A phenylalanine on one of the target's beta strands sits among greasy side chains from a neighboring helix and loop. Together they form a hydrophobic patch, with charged and polar residues alongside. The target is a Dabb family protein from Undibacterium, possibly just one domain of it, and the binder is a helical miniprotein of 91 residues.

Target sequence: MLGHIAAFSHHVLFCLKRPDSSEDRAQLLAALHALAQIEVVRGMHISLPAAPGHDPVVDRNYDLSLLLFFDSIEDEKTYQSHALHQKFIQENAALLGSVRVFDSFSQNSN

Starting binder: GLSLQELIYNVLRAMGFSDDDARWLASLLAWFIRSYVAAQEKKNEDGGFDLDTDEFLNALREFFKKLGFDVSSDVIRRVRDAARDFYRENQ

Modelled complex:
């Protein structure tokens, strides 16, 4: 059976400005892991596009994914205002070619 | 209605940025501004924020510098205006 599902999710798809740079990828990955210290984060999934599938409905146009779960949208705002999150943006923004954000309310509580 | 990223992109294009630079900067600026607003909302008792401050203009300037751009104050103010209009106007 499906367990507890957090009320709010924050999903960010990152493209690197230099996708061929293993150094930049490693730096971003390490910086993403450091966000786990932010206490309101109830769950964290950091991932790469799945390989080797070639299914046109599977969107692989990103370099790294950060999926975070929170108990509320207010907790996600606490995450965004946290000094570690502000540090993450300030220190790593220049590595990025684009950022796409998908914020969602859970619909599983029926 | 246009997203914050789309509004910023339009400002940068109007100010003469290339399509590639405007797309890149708009994506990152929208992300930065969202975080800035959330931080103000959390700190303020009424859940409010104010983008008409020198503090925000300086934060934008420093963010542009981190991305490699030393832009005019007019660019900074027009980006601030787009963000303010997105968050406060409902048109």
């Amino acid at each position: 059976m499906l367990g507890h599902i957090a009320a709010f999710s924050h999903h960010v798809l990152f493209c690197l400005k230099r996708p061929d740079s293993s150094e930049d990828r490693a730096q971003l990955l390490a910086a993403l892991h450091a966000l786990a210290q932010i206490e309101v984060v109830r769950g964290m999934h950091i991932s790469l596009p799945a390989a080797p599938g070639h299914d046109p409905v599977v969107d692989r146009n990103y370099d790294l994914s950060l999926l975070l779960f929170f108990d509320s949208i207010e907790d996600e705002k606490t995450y965004q205002s946290h000094a570690l999150h502000q540090k993450f943006i300030q220190e790593n923004a220049a590595l990025l070619g684009s950022v796409r954000v998908f914020d969602s309310f859970s619909q599983n509580s029926n | 209605g246009l997203s914050l990223q789309e509004l910023i992109y339009n400002v940068l294009r109007a100010m003469g940025f290339s399509d590639d630079d405007a797309r890149w900067l708009a994506s990152l600026l929208a992300w930065f501004i969202r975080s800035y607003v959330a931080a103000q909302e959390k700190k303020n008792e009424d859940g409010g924020f104010d983008l008409d401050t020198d503090e925000f203009l300086n934060a934008l300037r420093e963010f542009f510098k981190k991305l490699g751009f030393d832009v005019s104050s007019d660019v900074i103010r027009r980006v601030r205006d787009a963000a303010r209009d997105f968050y406060r106007e409902n048109q």

Every structure and binding outcome here comes from computation, and nothing has been measured.

That phenylalanine is the target's F14. The binder's second helix sets W31 against it and against F88, I89, L96 and V99, while the binder's R34 forms salt bridges with the target's E76 and D103. The third helix leans on the target's I89, Q90, A93 and A94. Each round makes one or two swaps in the parent sequence, meaning the best design so far, and is judged against it. Swaps are always in the binder.

We begin with K42A, in the second helix, and predicted affinity goes up. The lysine hydrogen-bonds to the target's T78, while the alanine rests against K77 instead, and the binder's E41 and K43 gain contacts with the target's K77 and S81. A small side chain may let this stretch of helix settle more comfortably. K42A joins the parent sequence.

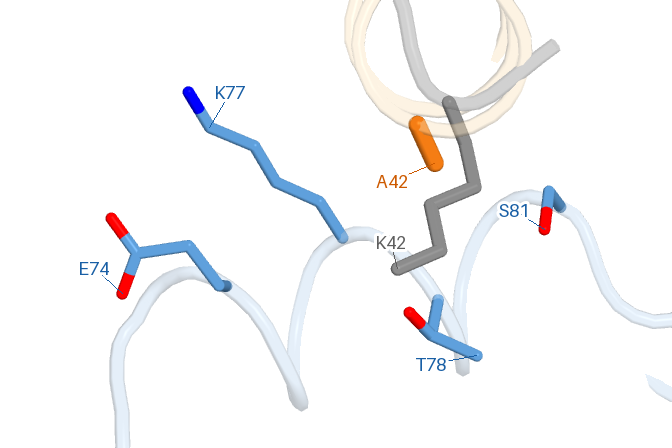
K42A near the target's K77, T78 and S81, with the old side chain in gray, the new one in orange and target residues in blue. These views use one predicted model apiece and draw its polar contacts as dashes; the description keeps to bonds found in a majority of the models.

Following L28R, predicted affinity turns out far lower. L28, in the second helix, lies against the target's L96, and with arginine there the model cannot place the binder reliably. A long, charged side chain is probably a poor match for this greasy spot.

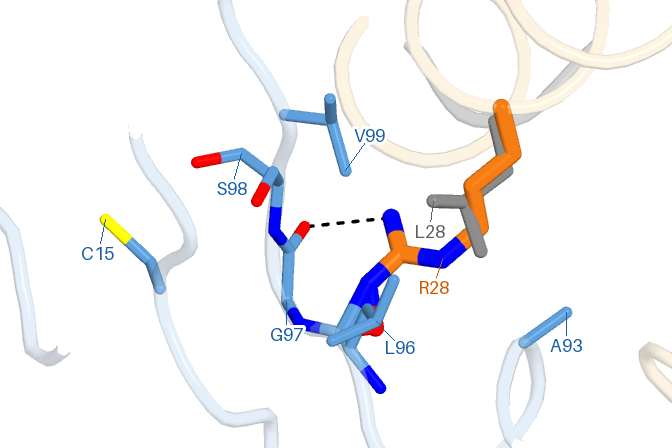
L28R beside the target's A93, L96 and V99.

If the binder is given A42E, it is expected to bind worse. Glutamate restores the hydrogen bond to the target's T78 and touches S81, but the contacts that E41 and K43 picked up with alanine disappear. Long side chains of either charge now trail alanine here, which suggests that size matters more than the hydrogen bond.

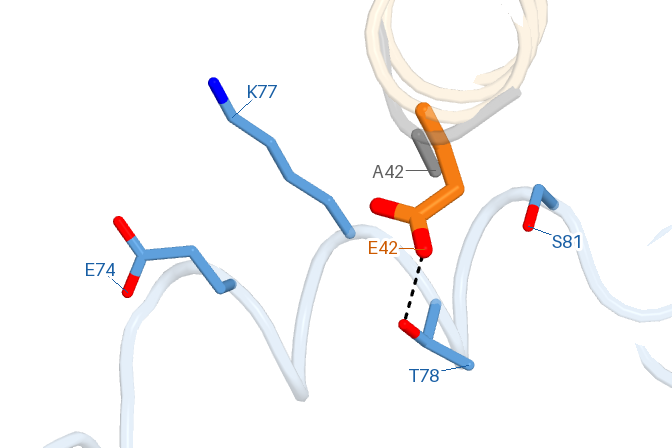
A42E among the target's K77, T78 and S81.

The predicted effect of L28A with R34K is a large reduction in binding. No trustworthy pose emerges. Alanine offers less surface to the target's L96, and lysine lacks the broad, forked tip with which arginine engages E76 and D103. Either swap, or both, could be responsible.

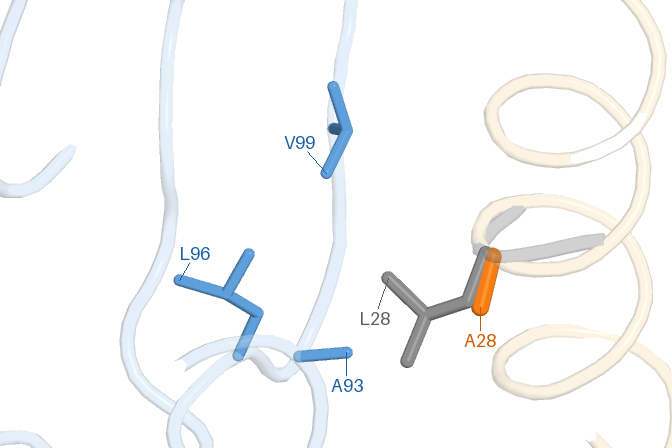
L28A near the target's A93, L96 and V99, with the variant laid onto the earlier design's pose.

Predicted affinity for the Q5A variant stays about the same. Q5 sits in the first helix and only grazes the target's V99, and alanine makes no lasting contact, so there seems little to lose. The parent sequence keeps its glutamine.

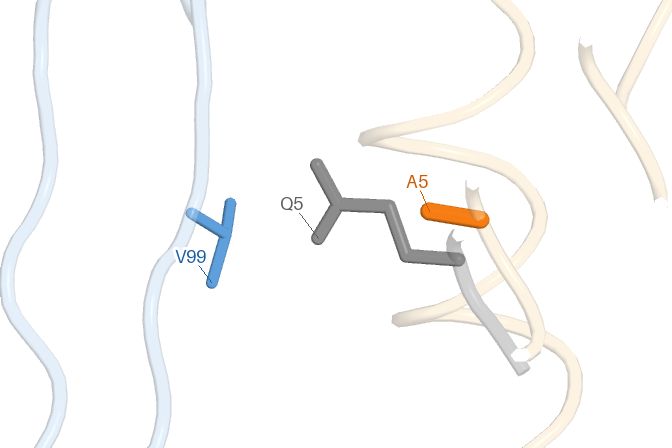
Q5A and the target's V99.

After L28Y and K66H together, modelled affinity is much lower. The parent's L28 meets the target's L96, and K66, in the third helix, meets Q90, but the variant's binding geometry is too uncertain to read. A bulky ring with a polar tip may fit badly at 28, though the histidine could contribute too.

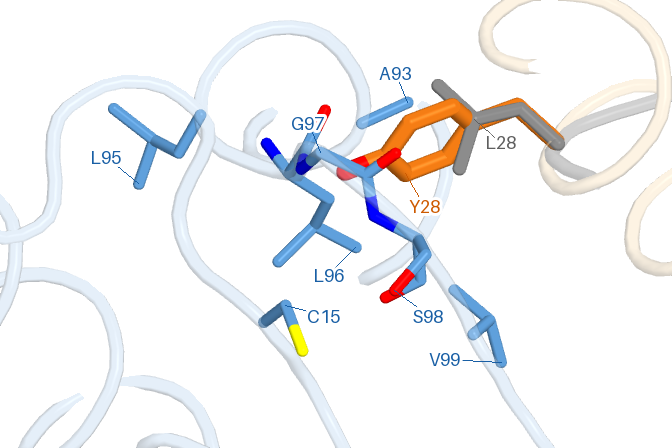
L28Y near the target's L96, G97 and V99, with the variant superimposed on the earlier design's pose.

Give the binder F63R and it is predicted to bind far worse. The phenylalanine, in the third helix, presses against the target's A93, whereas arginine merely brushes I89, Q90 and A93. This largely nonpolar stretch of target helix seems to suit a hydrophobic ring much better than a flexible, charged chain.

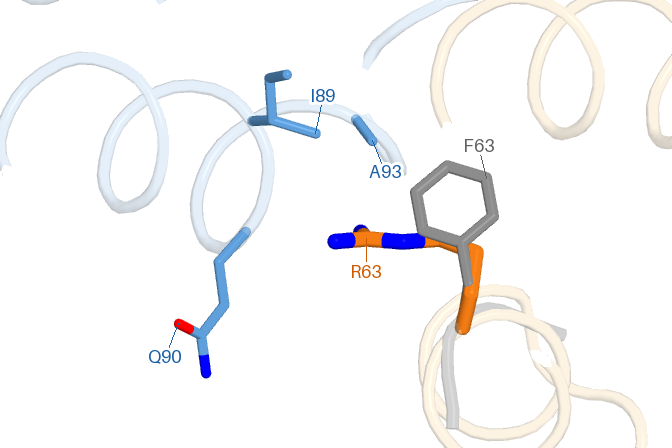
F63R facing the target's I89, Q90 and A93.

The computed effect of Q5Y is roughly neutral. Even a large aromatic side chain finds no stable partner in place of glutamine's glancing touch on the target's V99. Position 5 appears to lie outside the working interface, and the swap is left behind.

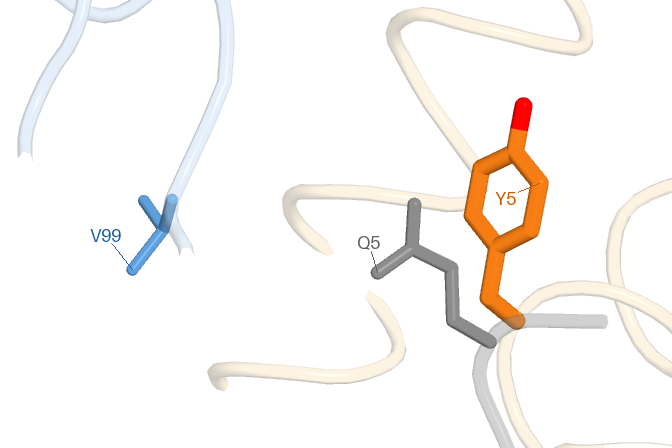
Q5Y and the target's V99.

Predicted affinity drops for the variant carrying A38Q and A39T. These second-helix positions keep their contacts with the target's Q80 and S81, and the threonine adds a hydrogen bond to Q86. However, the binder's E41 loses its salt bridge to K77, and S35 its hydrogen bond to Q80. Extra bulk where the helices meet may disturb the neighbors.

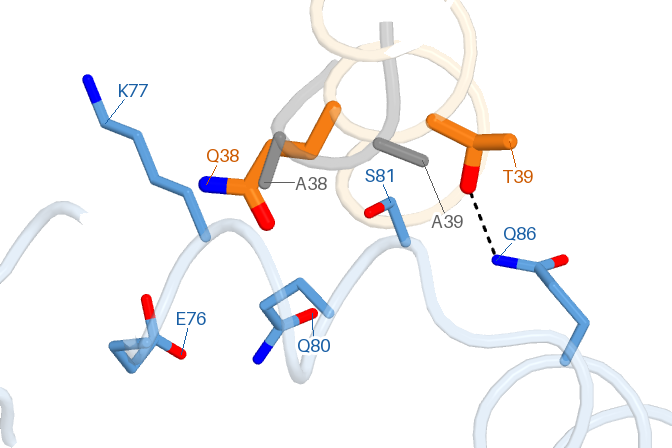
A38Q and A39T beside the target's Q80, S81 and Q86.

With S35D and K66Y, predicted binding ends up far weaker. Aspartate, in the second helix, trades serine's hydrogen bond to the target's Q80 for one to H85. Tyrosine reaches well beyond lysine's contact with Q90, hydrogen-bonding to the target backbone from Q90 through A94. Meanwhile the binder's E41 and A42 let go of K77. A longer contact list need not mean a better design, and neither swap can be singled out.

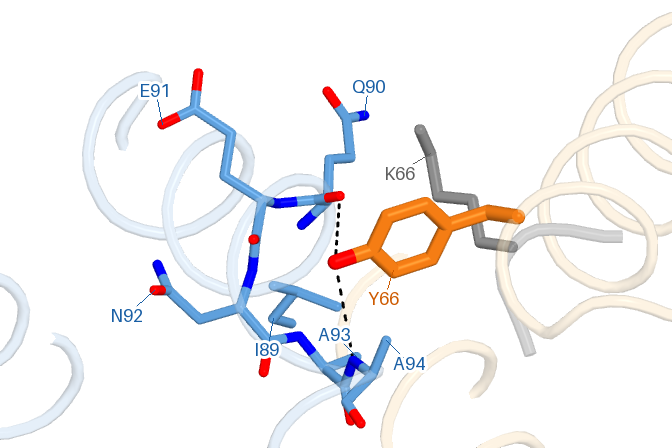
K66Y along the target's helix from I89 to A94.

A binder given W31L and K66N is predicted to bind worse. Tryptophan spans the target's hydrophobic patch, including F14, F88, L96 and V99, but leucine reaches only I89. Asparagine hardly meets Q90, and the binder's S27 loses its hydrogen bond to the V99 backbone. Uncovering the patch is a plausible cause, although the swaps are not tested separately.

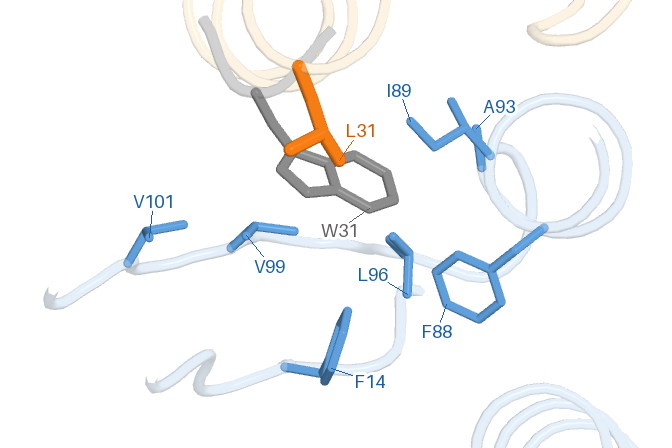
W31L at the target's F14, F88, I89, L96 and V99.

The effect of Q5N plus A42E is a predicted reduction in binding. Asparagine makes no persistent contact, while glutamate exchanges alanine's contact with the target's K77 for one with S81, and the E41 and K43 contacts again fall away. Since A42E alone already sets this same parent back, it is the likelier cause.

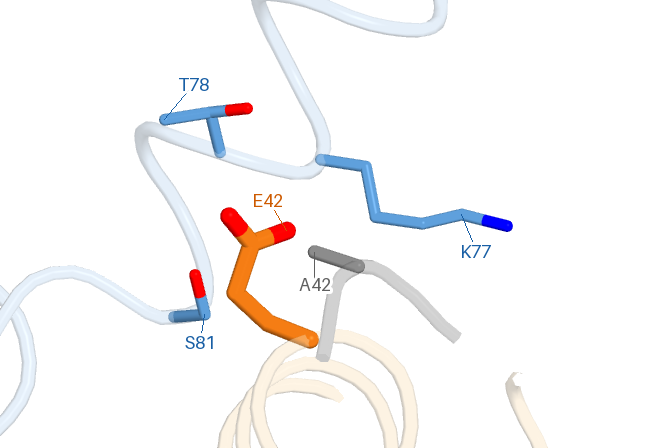
A42E near the target's K77, T78 and S81.

Predicted affinity for L28F goes down. Phenylalanine extends past leucine's partner, the target's L96, to A93, G97, S98 and V99. At the same time, the binder's W31 loses F14 and V99, and S27 loses its backbone hydrogen bond. The larger ring appears to gain its contacts at the expense of its neighbors, so being hydrophobic is not enough here.

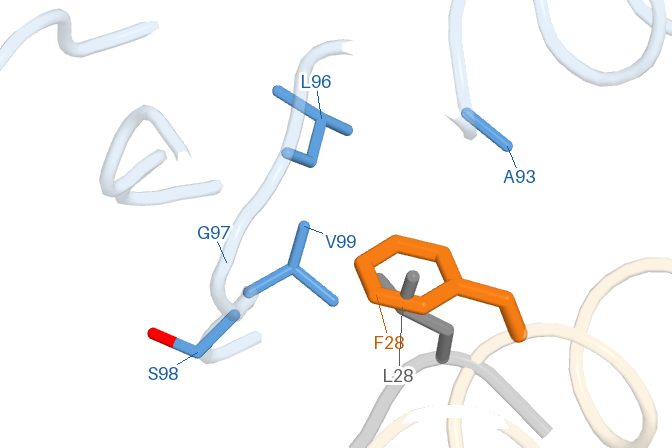
L28F against the target's A93 and L96 through V99.

Following K43E and K66I, computed affinity comes out higher. The partners are unchanged: position 43, in the second helix, touches the target's S81, and position 66 touches Q90. The binder's F63 also regains I89. Isoleucine may firm up the third helix's nonpolar face, and glutamate may suit the neighborhood of the target's K77, but the credit cannot be divided. Both swaps enter the parent sequence.

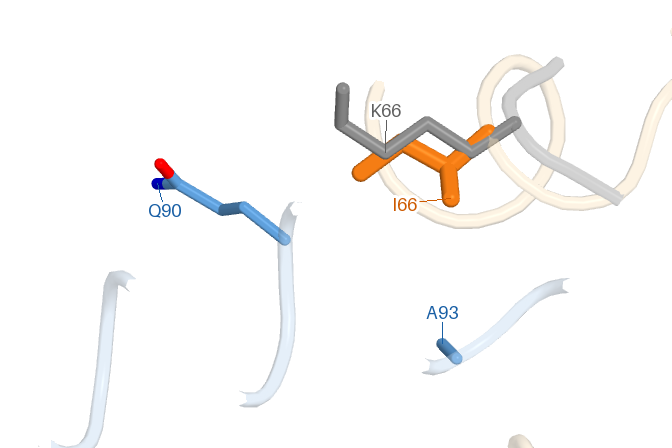
K66I beside the target's Q90 and A93.

If the binder takes L28M and E41I, it is expected to bind much worse. Methionine keeps the target's L96 and adds S98 and V99. Isoleucine, in the second helix, cannot replace glutamate's salt bridge to K77, and the binder's A42 and E43 lose their contacts as well. That end of the helix seems to loosen, though either swap could be behind it.

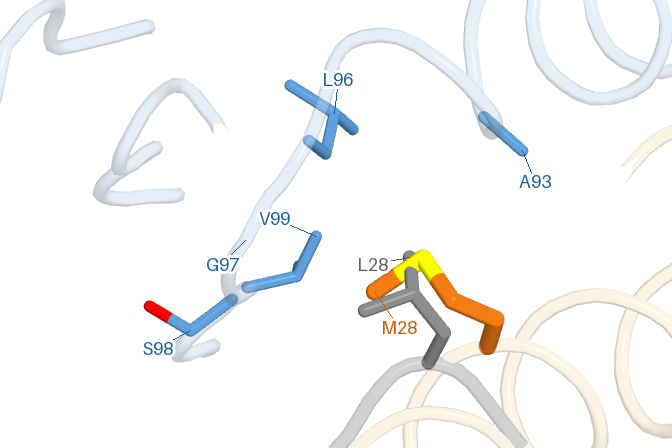
L28M near the target's L96, S98 and V99.

Pairing L28F with A38R brings a steep predicted reduction in binding. The model finds no dependable pose. L28F is already unfavorable alone in an earlier parent, and arginine puts bulk and positive charge where alanine nestles against the target's K77 and Q80, which may compound the problem.

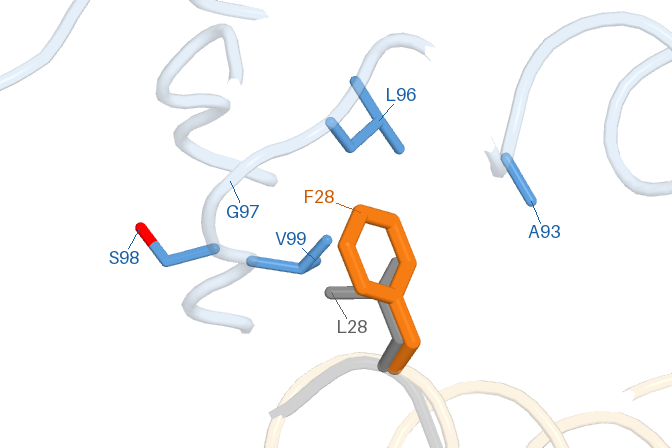
L28F near the target's L96 and V99, with the variant overlaid on the earlier design's pose.

Predicted affinity rises with W24R and E43K. At position 24, in the second helix, arginine keeps tryptophan's contacts with the target's K17 and G97 and its hydrogen bond to the L96 backbone, and adds another to the A94 backbone. The restored K43 has no regular partner, so glutamate's contact with S81 is gone. Arginine suits exposed backbone carbonyls, which may outweigh the like charge of nearby K17, though its effect is not isolated. Both swaps carry forward.

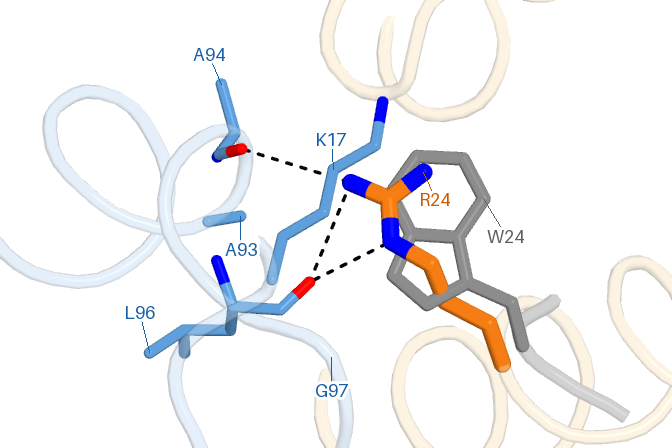
W24R among the target's K17, A94, L96 and G97.

After R34K and L67F, modelled affinity is far lower. Lysine holds neither of arginine's salt bridges to the target's E76 and D103, and the binder's W31 slips off F14. In the third helix, phenylalanine keeps leucine's contact with A93 and adds A94. The lost bridges suggest that positive charge alone is insufficient at 34, although the new ring could also be shifting the binder.

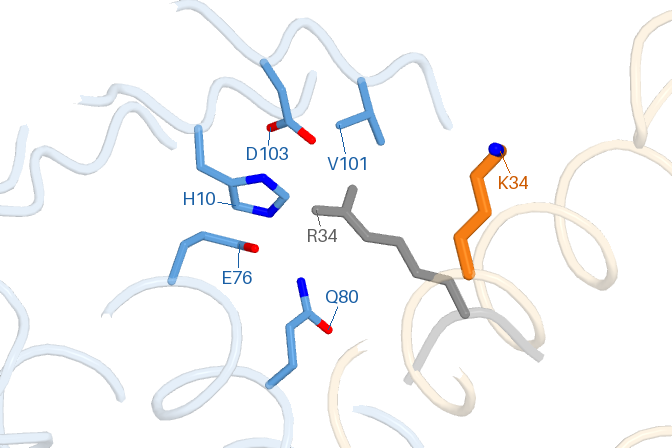
R34K near the target's E76, Q80 and D103.

Given W31E and R34S, the binder is predicted to bind far worse. Glutamate abandons the target's hydrophobic patch and touches only V101, while serine offers a hydrogen bond to Q80 in place of the salt bridges. The binder's S27 also loses its hold on the V99 backbone. Removing the main nonpolar and charged contacts together probably leaves little to secure the helix.

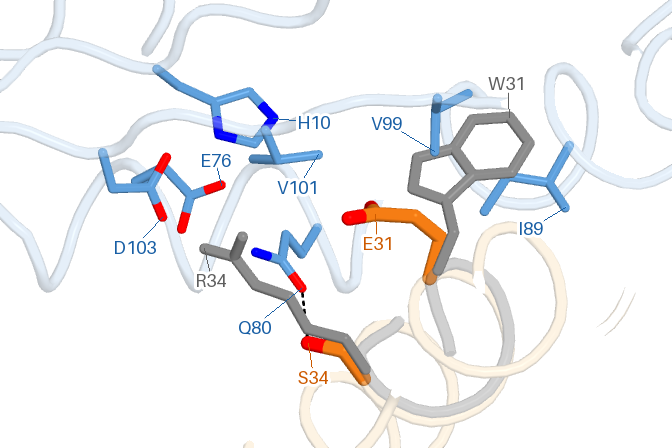
W31E and R34S near the target's E76, Q80, V99, V101 and D103.

The best design overall is the one from the W24R and E43K round. With position 43 back to lysine, it differs from the start by W24R, K42A and K66I. Its predicted binding is far better than the starting binder's, and its interface is modelled with confidence.

Final binder: GLSLQELIYNVLRAMGFSDDDARRLASLLAWFIRSYVAAQEAKNEDGGFDLDTDEFLNALREFFKILGFDVSSDVIRRVRDAARDFYRENQ

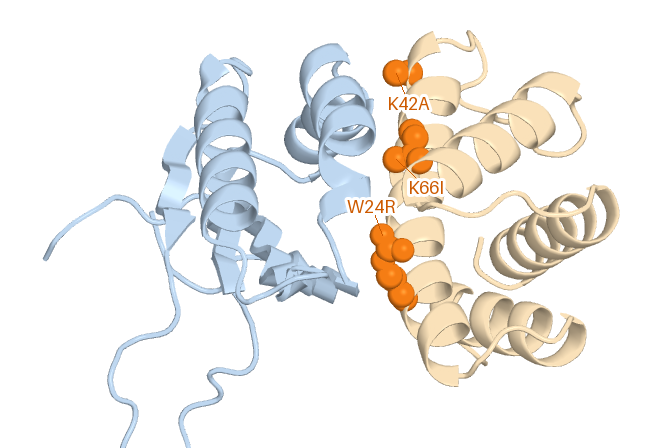
The final complex, with the target in pale blue, the binder in pale orange and the side chains that differ from the start as orange spheres.

So what does this target want? The predictions favor a helix with a large aromatic side chain, W31, over the target's F14, F88, I89, L96 and V99, and a leucine at 28 beside L96. Arginine at 34 pairs with the target's E76 and D103, although the evidence for both 31 and 34 comes from paired swaps. Small polar S27 and S35 supply hydrogen bonds to the target's V99 backbone and around Q80 and H85, and an arginine at 24 can reach the backbone of A94 and L96.

The predictions also favor alanines at 38, 39 and 42, facing the target's helix around K77 to S81, and a nonpolar face of F63, I66 and L67 against its I89, Q90, A93 and A94. Position 5 seems indifferent. They argue against charge at 28, 31 or 63, rings at 28, shortening R34 and adding bulk at 42. Above all, they disfavor winning new contacts at the cost of those W31 and R34 already make.